# Side-chain swaps in a minibinder against a polyketide cyclase

Target, a polyketide cyclase from the Terrabacteria group (possibly one domain of it): MSAHFQHSQVIDRPVADVFHFFAHEHVRNHPRWDPDIQLEQISAGAIGVGTMIRRRNSRSGTPVDGTMEVVEYEPNKAMAMVIHDGPVEMFGRTTFESISENQTSLTTFIEIPSLDESADKSFLLSRLERSGQKRKQLMETEIKEK

Starting minibinder, 66 residues: MRISRMSREELARYLDRVARYLRRRVEREGLTPDVRSKIRWFLAAVRAFESGDMFFAKAFLSAVLR

This is the structural model for those sequences.
């Protein structure tokens, strides 16, 4: 079984606005909740299935160049990407569920096929928690309640 | 032993083994594109290991050995 893990958070904002911030504006906003990641869209047009993004990951002190391809884009429901950090392939899928008019459950699933379930995930999970808290703060600061 | 299961100490020893393997490849083959690529990702694994990111150290190292 490939290594995989999940992070969930509640954003106290409407689902359409959370999705727009996270998915539609992904290239602009991802580096704001994870400053070790820099992104540049290289395909034309608004984000959707087939969008290609150049990615640079500087988490280890030396940049690792890679790519992201959007493979699922369902407005207000889901976005999924195939991500490469150099030779390391990852699959990421984020889902959005309205809990109430001003509350969205945002769940991120990540799979890394090069490792299996026995890999210690603690370092990665703590990074996801930190970036998730920053993402929540940004969303709740910039998105207005209804 | 599967790379996913390695402790920090086991991984450090394994990184030393892979370094020696890559040195031997350079000596026998030179810096072919494949050897250069493996060295690049081995160095990424070492840097992740040094930063405490054992998960991505293992992920990069898996790519070297593929």

In the starting model, binder helix 3 laid F55, F56, A59 and F60 against a largely hydrophobic surface that included target V64, P87, V88, M90, I112, L115 and L124. Binder helix 2 reached target T62, V64 and P87, while the binder's N-terminal loop ran beside target D116, S118 and A119. All structures and binding effects here were computed, and only experiments could confirm them. Each variant was made from, and compared with, the working design, meaning the best one up to that point.

1. A59I enlarged a helix 3 alanine that rested against target V88 and L115. The calculation strongly disfavored it. No reliable binding arrangement emerged, perhaps because isoleucine, which branches right beside the backbone, fitted poorly where the helix came close to the target.

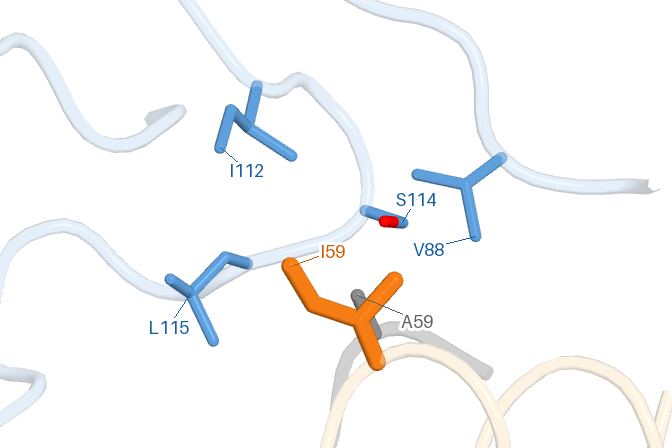
A59I beside target V88, I112 and L115, with the old side chain gray, the new one orange and target residues blue. Dashes in these pictures mark polar contacts in a single prediction; the text goes by what most predictions agree on, which may be fewer bonds.

2. F55L replaced a helix 3 phenylalanine that contacted target A3, I112, L115, A119, K121 and L124. The variant was a better predicted binder and became the working design. Leucine kept target I112, L115 and L124, gave up the others and picked up F5. A smaller aliphatic side chain may have settled into this hydrophobic patch more easily than the rigid ring.

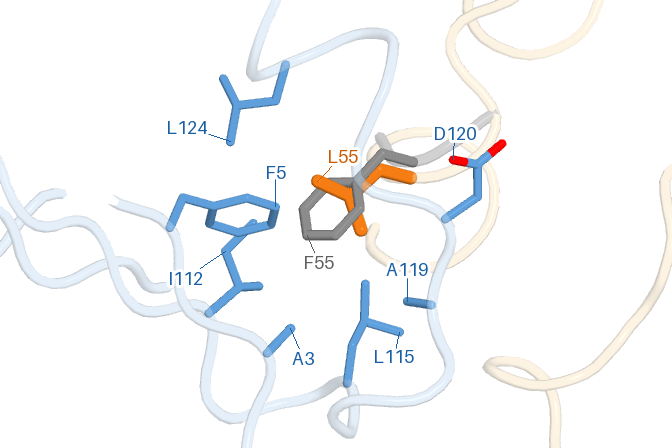
F55L among target A3, F5, I112, L115, A119 and L124.

3. F60Y added a hydroxyl to the helix 3 ring lying against target V64, P87 and V88. Predicted binding was essentially unchanged, and the swap was not kept. Tyrosine hydrogen-bonded to target D85 but no longer met P87. Elsewhere, binder D53 gained a salt bridge to target R127 and binder K58 left target L115, so gains and losses may have cancelled.

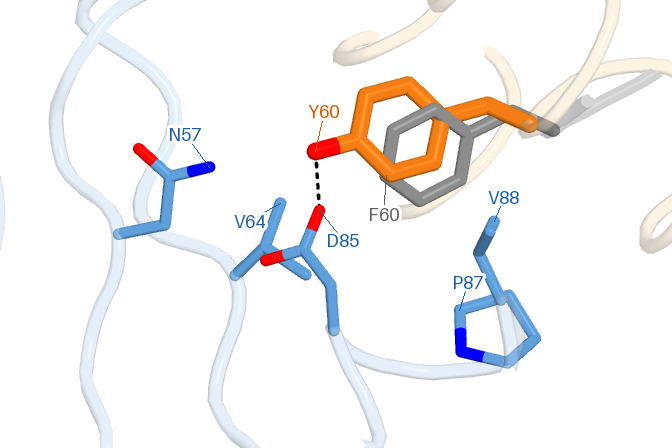
F60Y with target V64, D85, P87 and V88.

4. R2Y/R47Q changed loop residue R2, which grazed target D116, and helix 2 residue R47, which hydrogen-bonded to target T62. This was a much poorer predicted binder. Y2 found no lasting partner, and Q47 lay against target S60 and T62 without the hydrogen bond. The penalty could not be assigned to either swap alone.

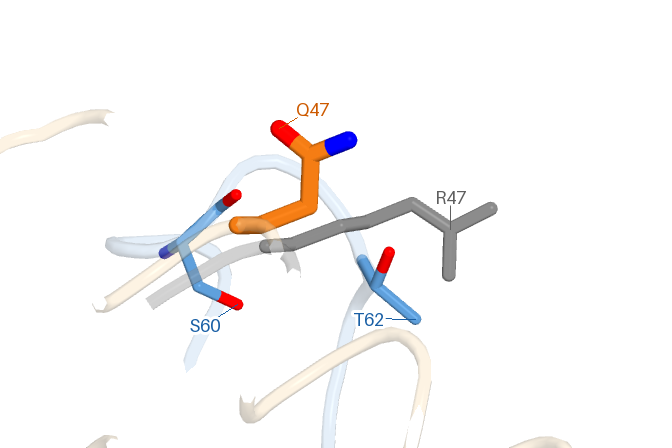
R47Q next to target S60 and T62.

5. A59V put valine in place of the alanine facing target V88 and L115. It was heavily disfavored, and the binder could not be placed with confidence. Valine is smaller than isoleucine but shares its β-branch, suggesting that crowding near the backbone, or a weaker preference for helices, was responsible.

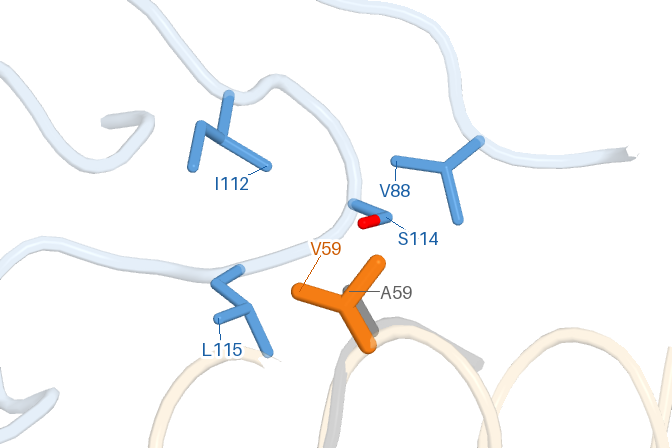
A59V beside target V88, I112 and L115.

6. S51D/F56M altered helix 2 residue S51, in faint contact with target S60 and F123, and helix 3 residue F56, seated against target M90 and I112. The calculation disfavored the pair. D51 only brushed target F123, M56 made marginal contact with target D85, V88 and I112, and binder K58 lost target L115. Looser packing at position 56 was a plausible cause, though this variant did not separate the swaps.

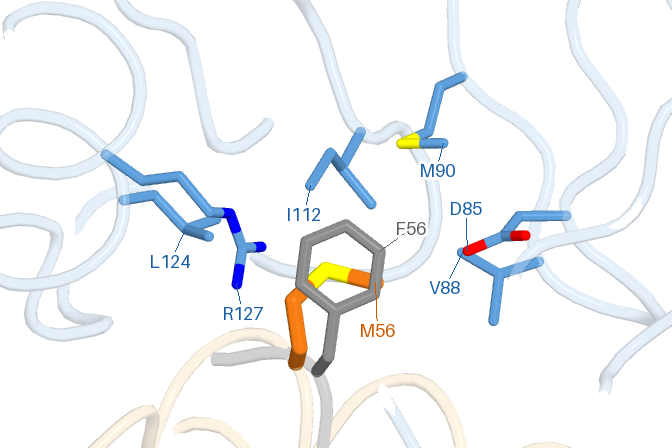
F56M among target D85, V88, M90, I112 and L124.

7. A48Y placed a large aromatic residue on helix 2, where alanine had scarcely reached target S60. The calculation favored it, and it joined F55L in the working design. Tyrosine lay along target R59 and S60, probably extending the interface over a loop that alanine was too short to cover. Binder D53 also gained a salt bridge to target R127 and binder F60 met target D85, while binder K58 lost target L115.

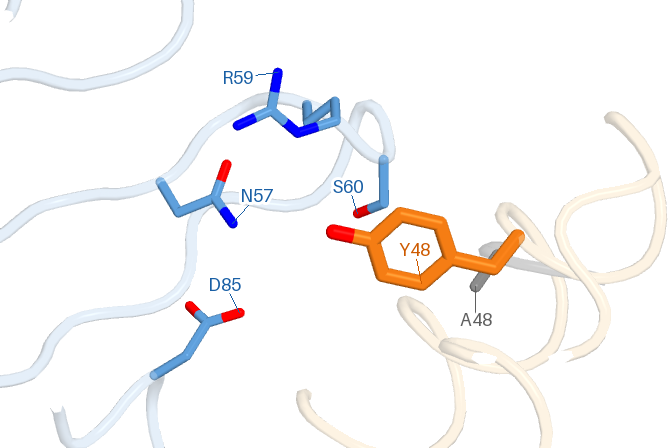
A48Y with target N57, R59, S60 and D85.

8. S51D, now alone, changed a serine that lightly touched target F123. The calculation showed no clear preference, so serine stayed. Aspartate remained just as peripheral. This pointed to F56M as the likelier liability in variant 6, although the working design had changed in between.

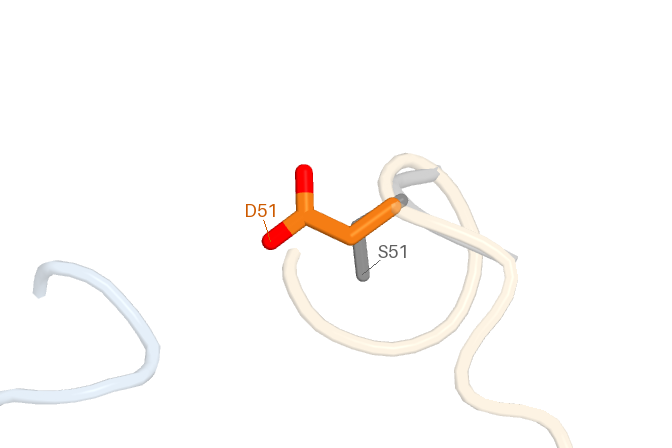
S51D on the binder, with no target residue near enough to be drawn.

9. Y48E exchanged the tyrosine covering target R59 and S60 for glutamate. The result was a far poorer predicted binder. Glutamate only skimmed target R59 and R127, despite their complementary charge. The position appeared to depend on the broad surface of the ring, which a nearby opposite charge did not replace.

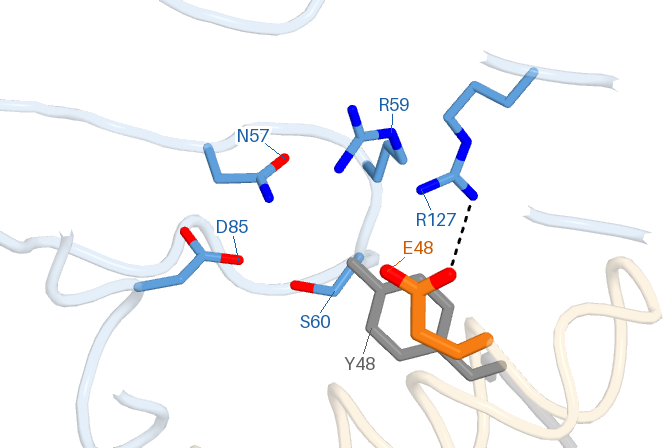
Y48E near target R59, S60 and R127.

10. W41Y/F56R changed the helix 2 tryptophan on target P87 and the phenylalanine against target M90, I112 and L124. The combination was disfavored by the calculation. Y41 met target G86 and P87, while R56 traded the hydrophobic contacts for a salt bridge to target D85. Binder D53 lost its bridge to target R127, although binder R47 gained a hydrogen bond to target T62 and binder L55 reached target A119. The new interactions may not have repaid the lost packing, but W41Y could also have contributed.

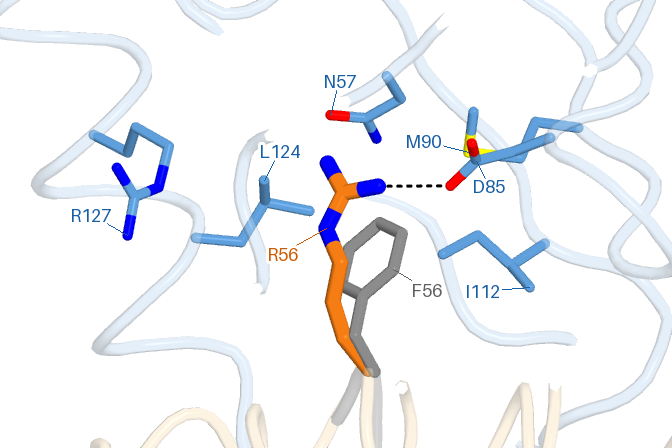
F56R among target D85, M90, I112, L124 and R127.

11. S4Q lengthened a loop serine that hydrogen-bonded to the backbone of target D116. Predicted binding stayed about level, and serine was retained. Glutamine bonded to the backbone of target S114 and D116 and touched L115. Meanwhile binder L55 gained target A119 but lost I112 and L124, which may have offset any benefit at the loop.

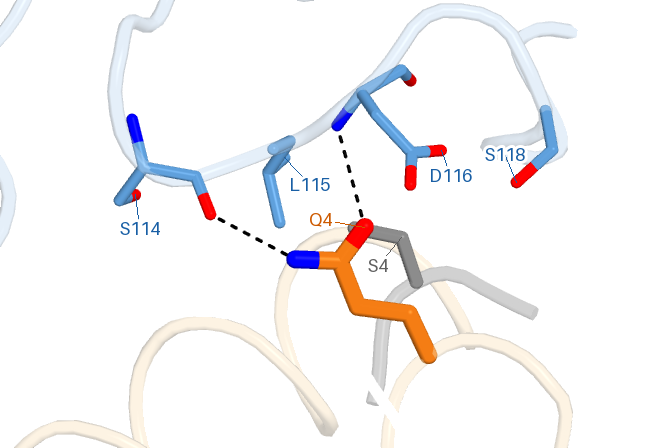
S4Q alongside target S114, L115, D116 and S118.

12. A59M/R66I replaced the alanine against target V88 and L115 and the C-terminal arginine that grazed target P87. This variant was a poorer predicted binder. M59 kept alanine's partners and added target I112, while I66 had no stable contact. However, binder L55 lost target I112, binder F56 lost target M90, and binder S4 lost its bond to target D116. Flexible, unbranched methionine may have found room at its neighbors' expense, though its effect was not isolated.

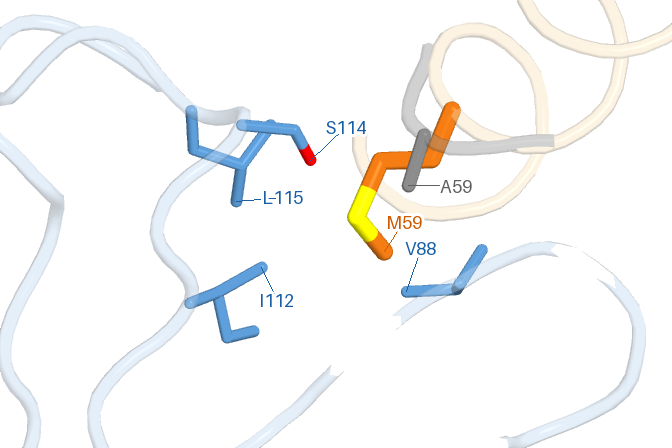
A59M beside target V88, I112 and L115.

13. R2N shortened the loop arginine that made only glancing contact with target D116. The swap was favored by the calculation and carried forward. Asparagine formed a hydrogen bond to target D116, suggesting that a short amide was better placed to reach it than a long, mobile arginine.

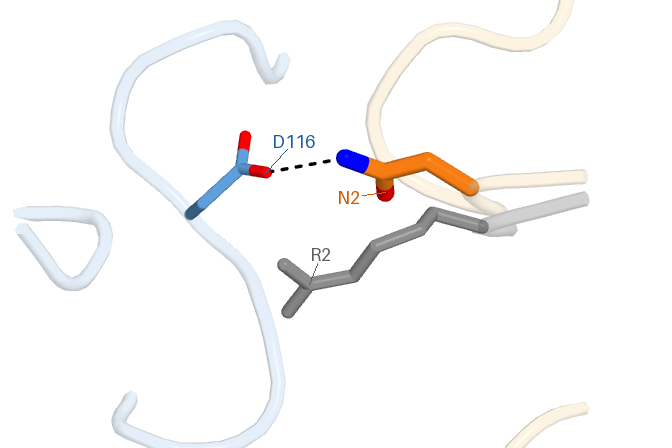
R2N with target D116.

14. L55K/F60W changed the leucine against target F5, I112, L115 and L124 and the phenylalanine against target V64, D85, P87 and V88. The calculation disfavored it by a wide margin and gave no dependable complex. Burying a lysine charge in a hydrophobic patch, crowding by the larger tryptophan, or both could have been responsible.

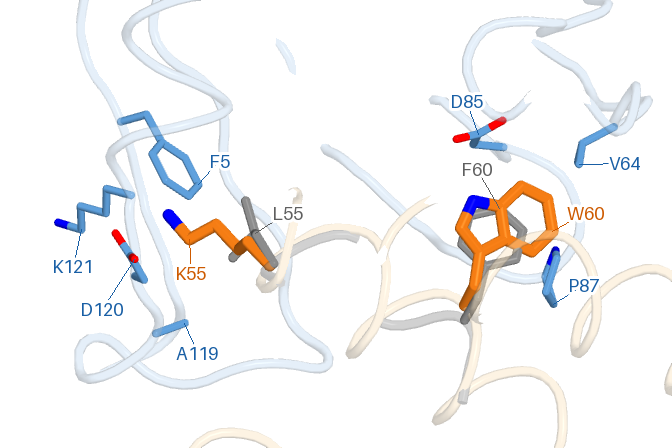
L55K/F60W laid onto the earlier design's pose, with target F5, V64, D85, P87 and A119.

15. A44I/R47G altered two helix 2 residues: A44, at the fringe of target S60, T62 and V64, and R47, which now leaned on target S60. Together they gave a better predicted binder, and both entered the working design. I44 made firm contact with target T62 and V64, while G47 hardly reached target S60. Binder S4 also gained target A119, and binder K58 regained target L115. Isoleucine plausibly filled a gap, but neither swap was tested alone.

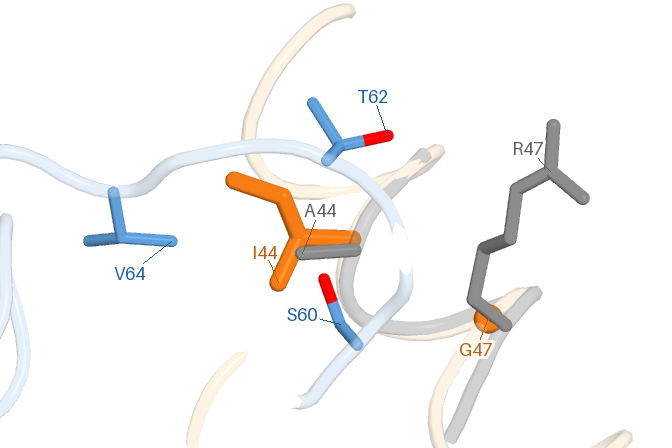
A44I/R47G with target S60, T62 and V64.

16. E9D/F60Y changed a helix 1 glutamate with no persistent target contact and the phenylalanine on target V64, D85, P87 and V88. The variant was neither favored nor disfavored, and the working design stood. D9 remained off the interface. Y60 hydrogen-bonded to the side chain and backbone of target D85 but lost V64, and binder A59 regained target L115. As in variant 3, polar bonds seemed to come at the cost of some packing.

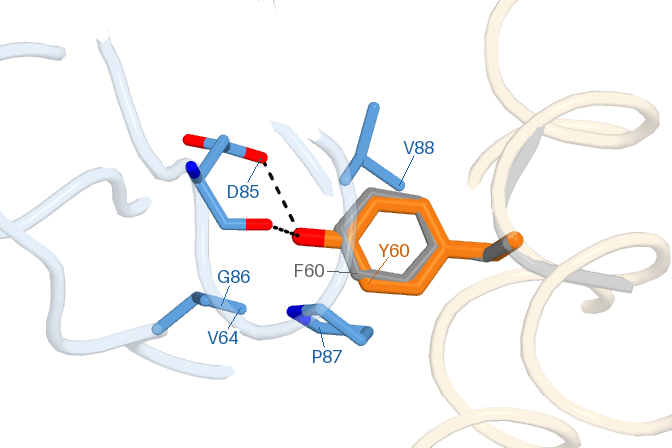
F60Y with target V64, D85, G86, P87 and V88.

17. R40Q replaced a helix 2 arginine that hydrogen-bonded to the backbone of target P63. It made little difference to predicted binding and was not adopted. Glutamine only brushed target P63, so the lost bond had probably contributed little.

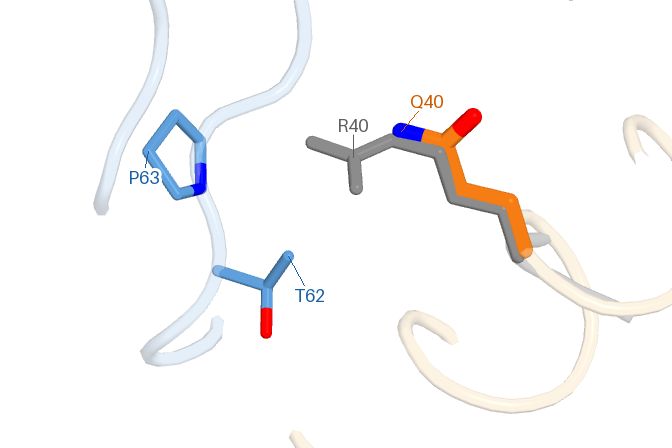
R40Q near target T62 and P63.

18. A59D introduced a carboxylate at the alanine resting on target V88. It was a much poorer predicted binder. The binder took up a different pose, with D59 against target F123. The cost of burying a charge against the original hydrophobic surface likely drove the shift.

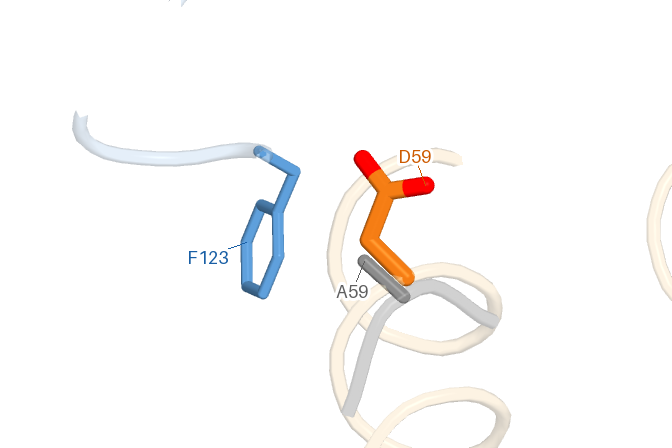
A59D with target F123, the old binder laid onto the new pose.

The best design overall was variant 15, carrying R2N/A44I/R47G/A48Y/F55L. It was a far better predicted binder than the start, and its interface was modelled with confidence.

Final sequence: MNISRMSREELARYLDRVARYLRRRVEREGLTPDVRSKIRWFLIAVGYFESGDMLFAKAFLSAVLR

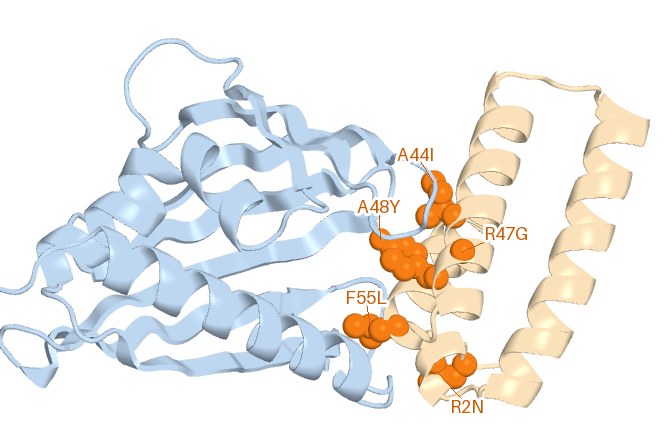
The final complex, with the target pale blue, the binder pale orange and side chains that differ from the start as orange spheres.

The predictions favored a hydrophobic face on binder helix 3: leucine at 55 against target F5, I112, L115 and L124, phenylalanine at 56 against target M90, I112 and L124, alanine at 59 against target V88, and phenylalanine or tyrosine at 60 over target P87 and V88. On helix 2, they favored tyrosine at 48, which covered target R59 and S60 and hydrogen-bonded to target N57 in the final model, and isoleucine at 44 together with glycine at 47. At the edge, asparagine at binder position 2 suited target D116, whose backbone also bonded to binder S4, and binder D53 paired with target R127.

The predictions argued against β-branched or acidic residues at binder position 59 and against glutamate at 48. Variants with lysine at 55, tryptophan at 60, methionine at 56 or 59, or arginine at 56 were also disfavored, though each carried a second swap. Extra hydrogen bonds brought no predicted gain when hydrophobic contacts were lost along with them.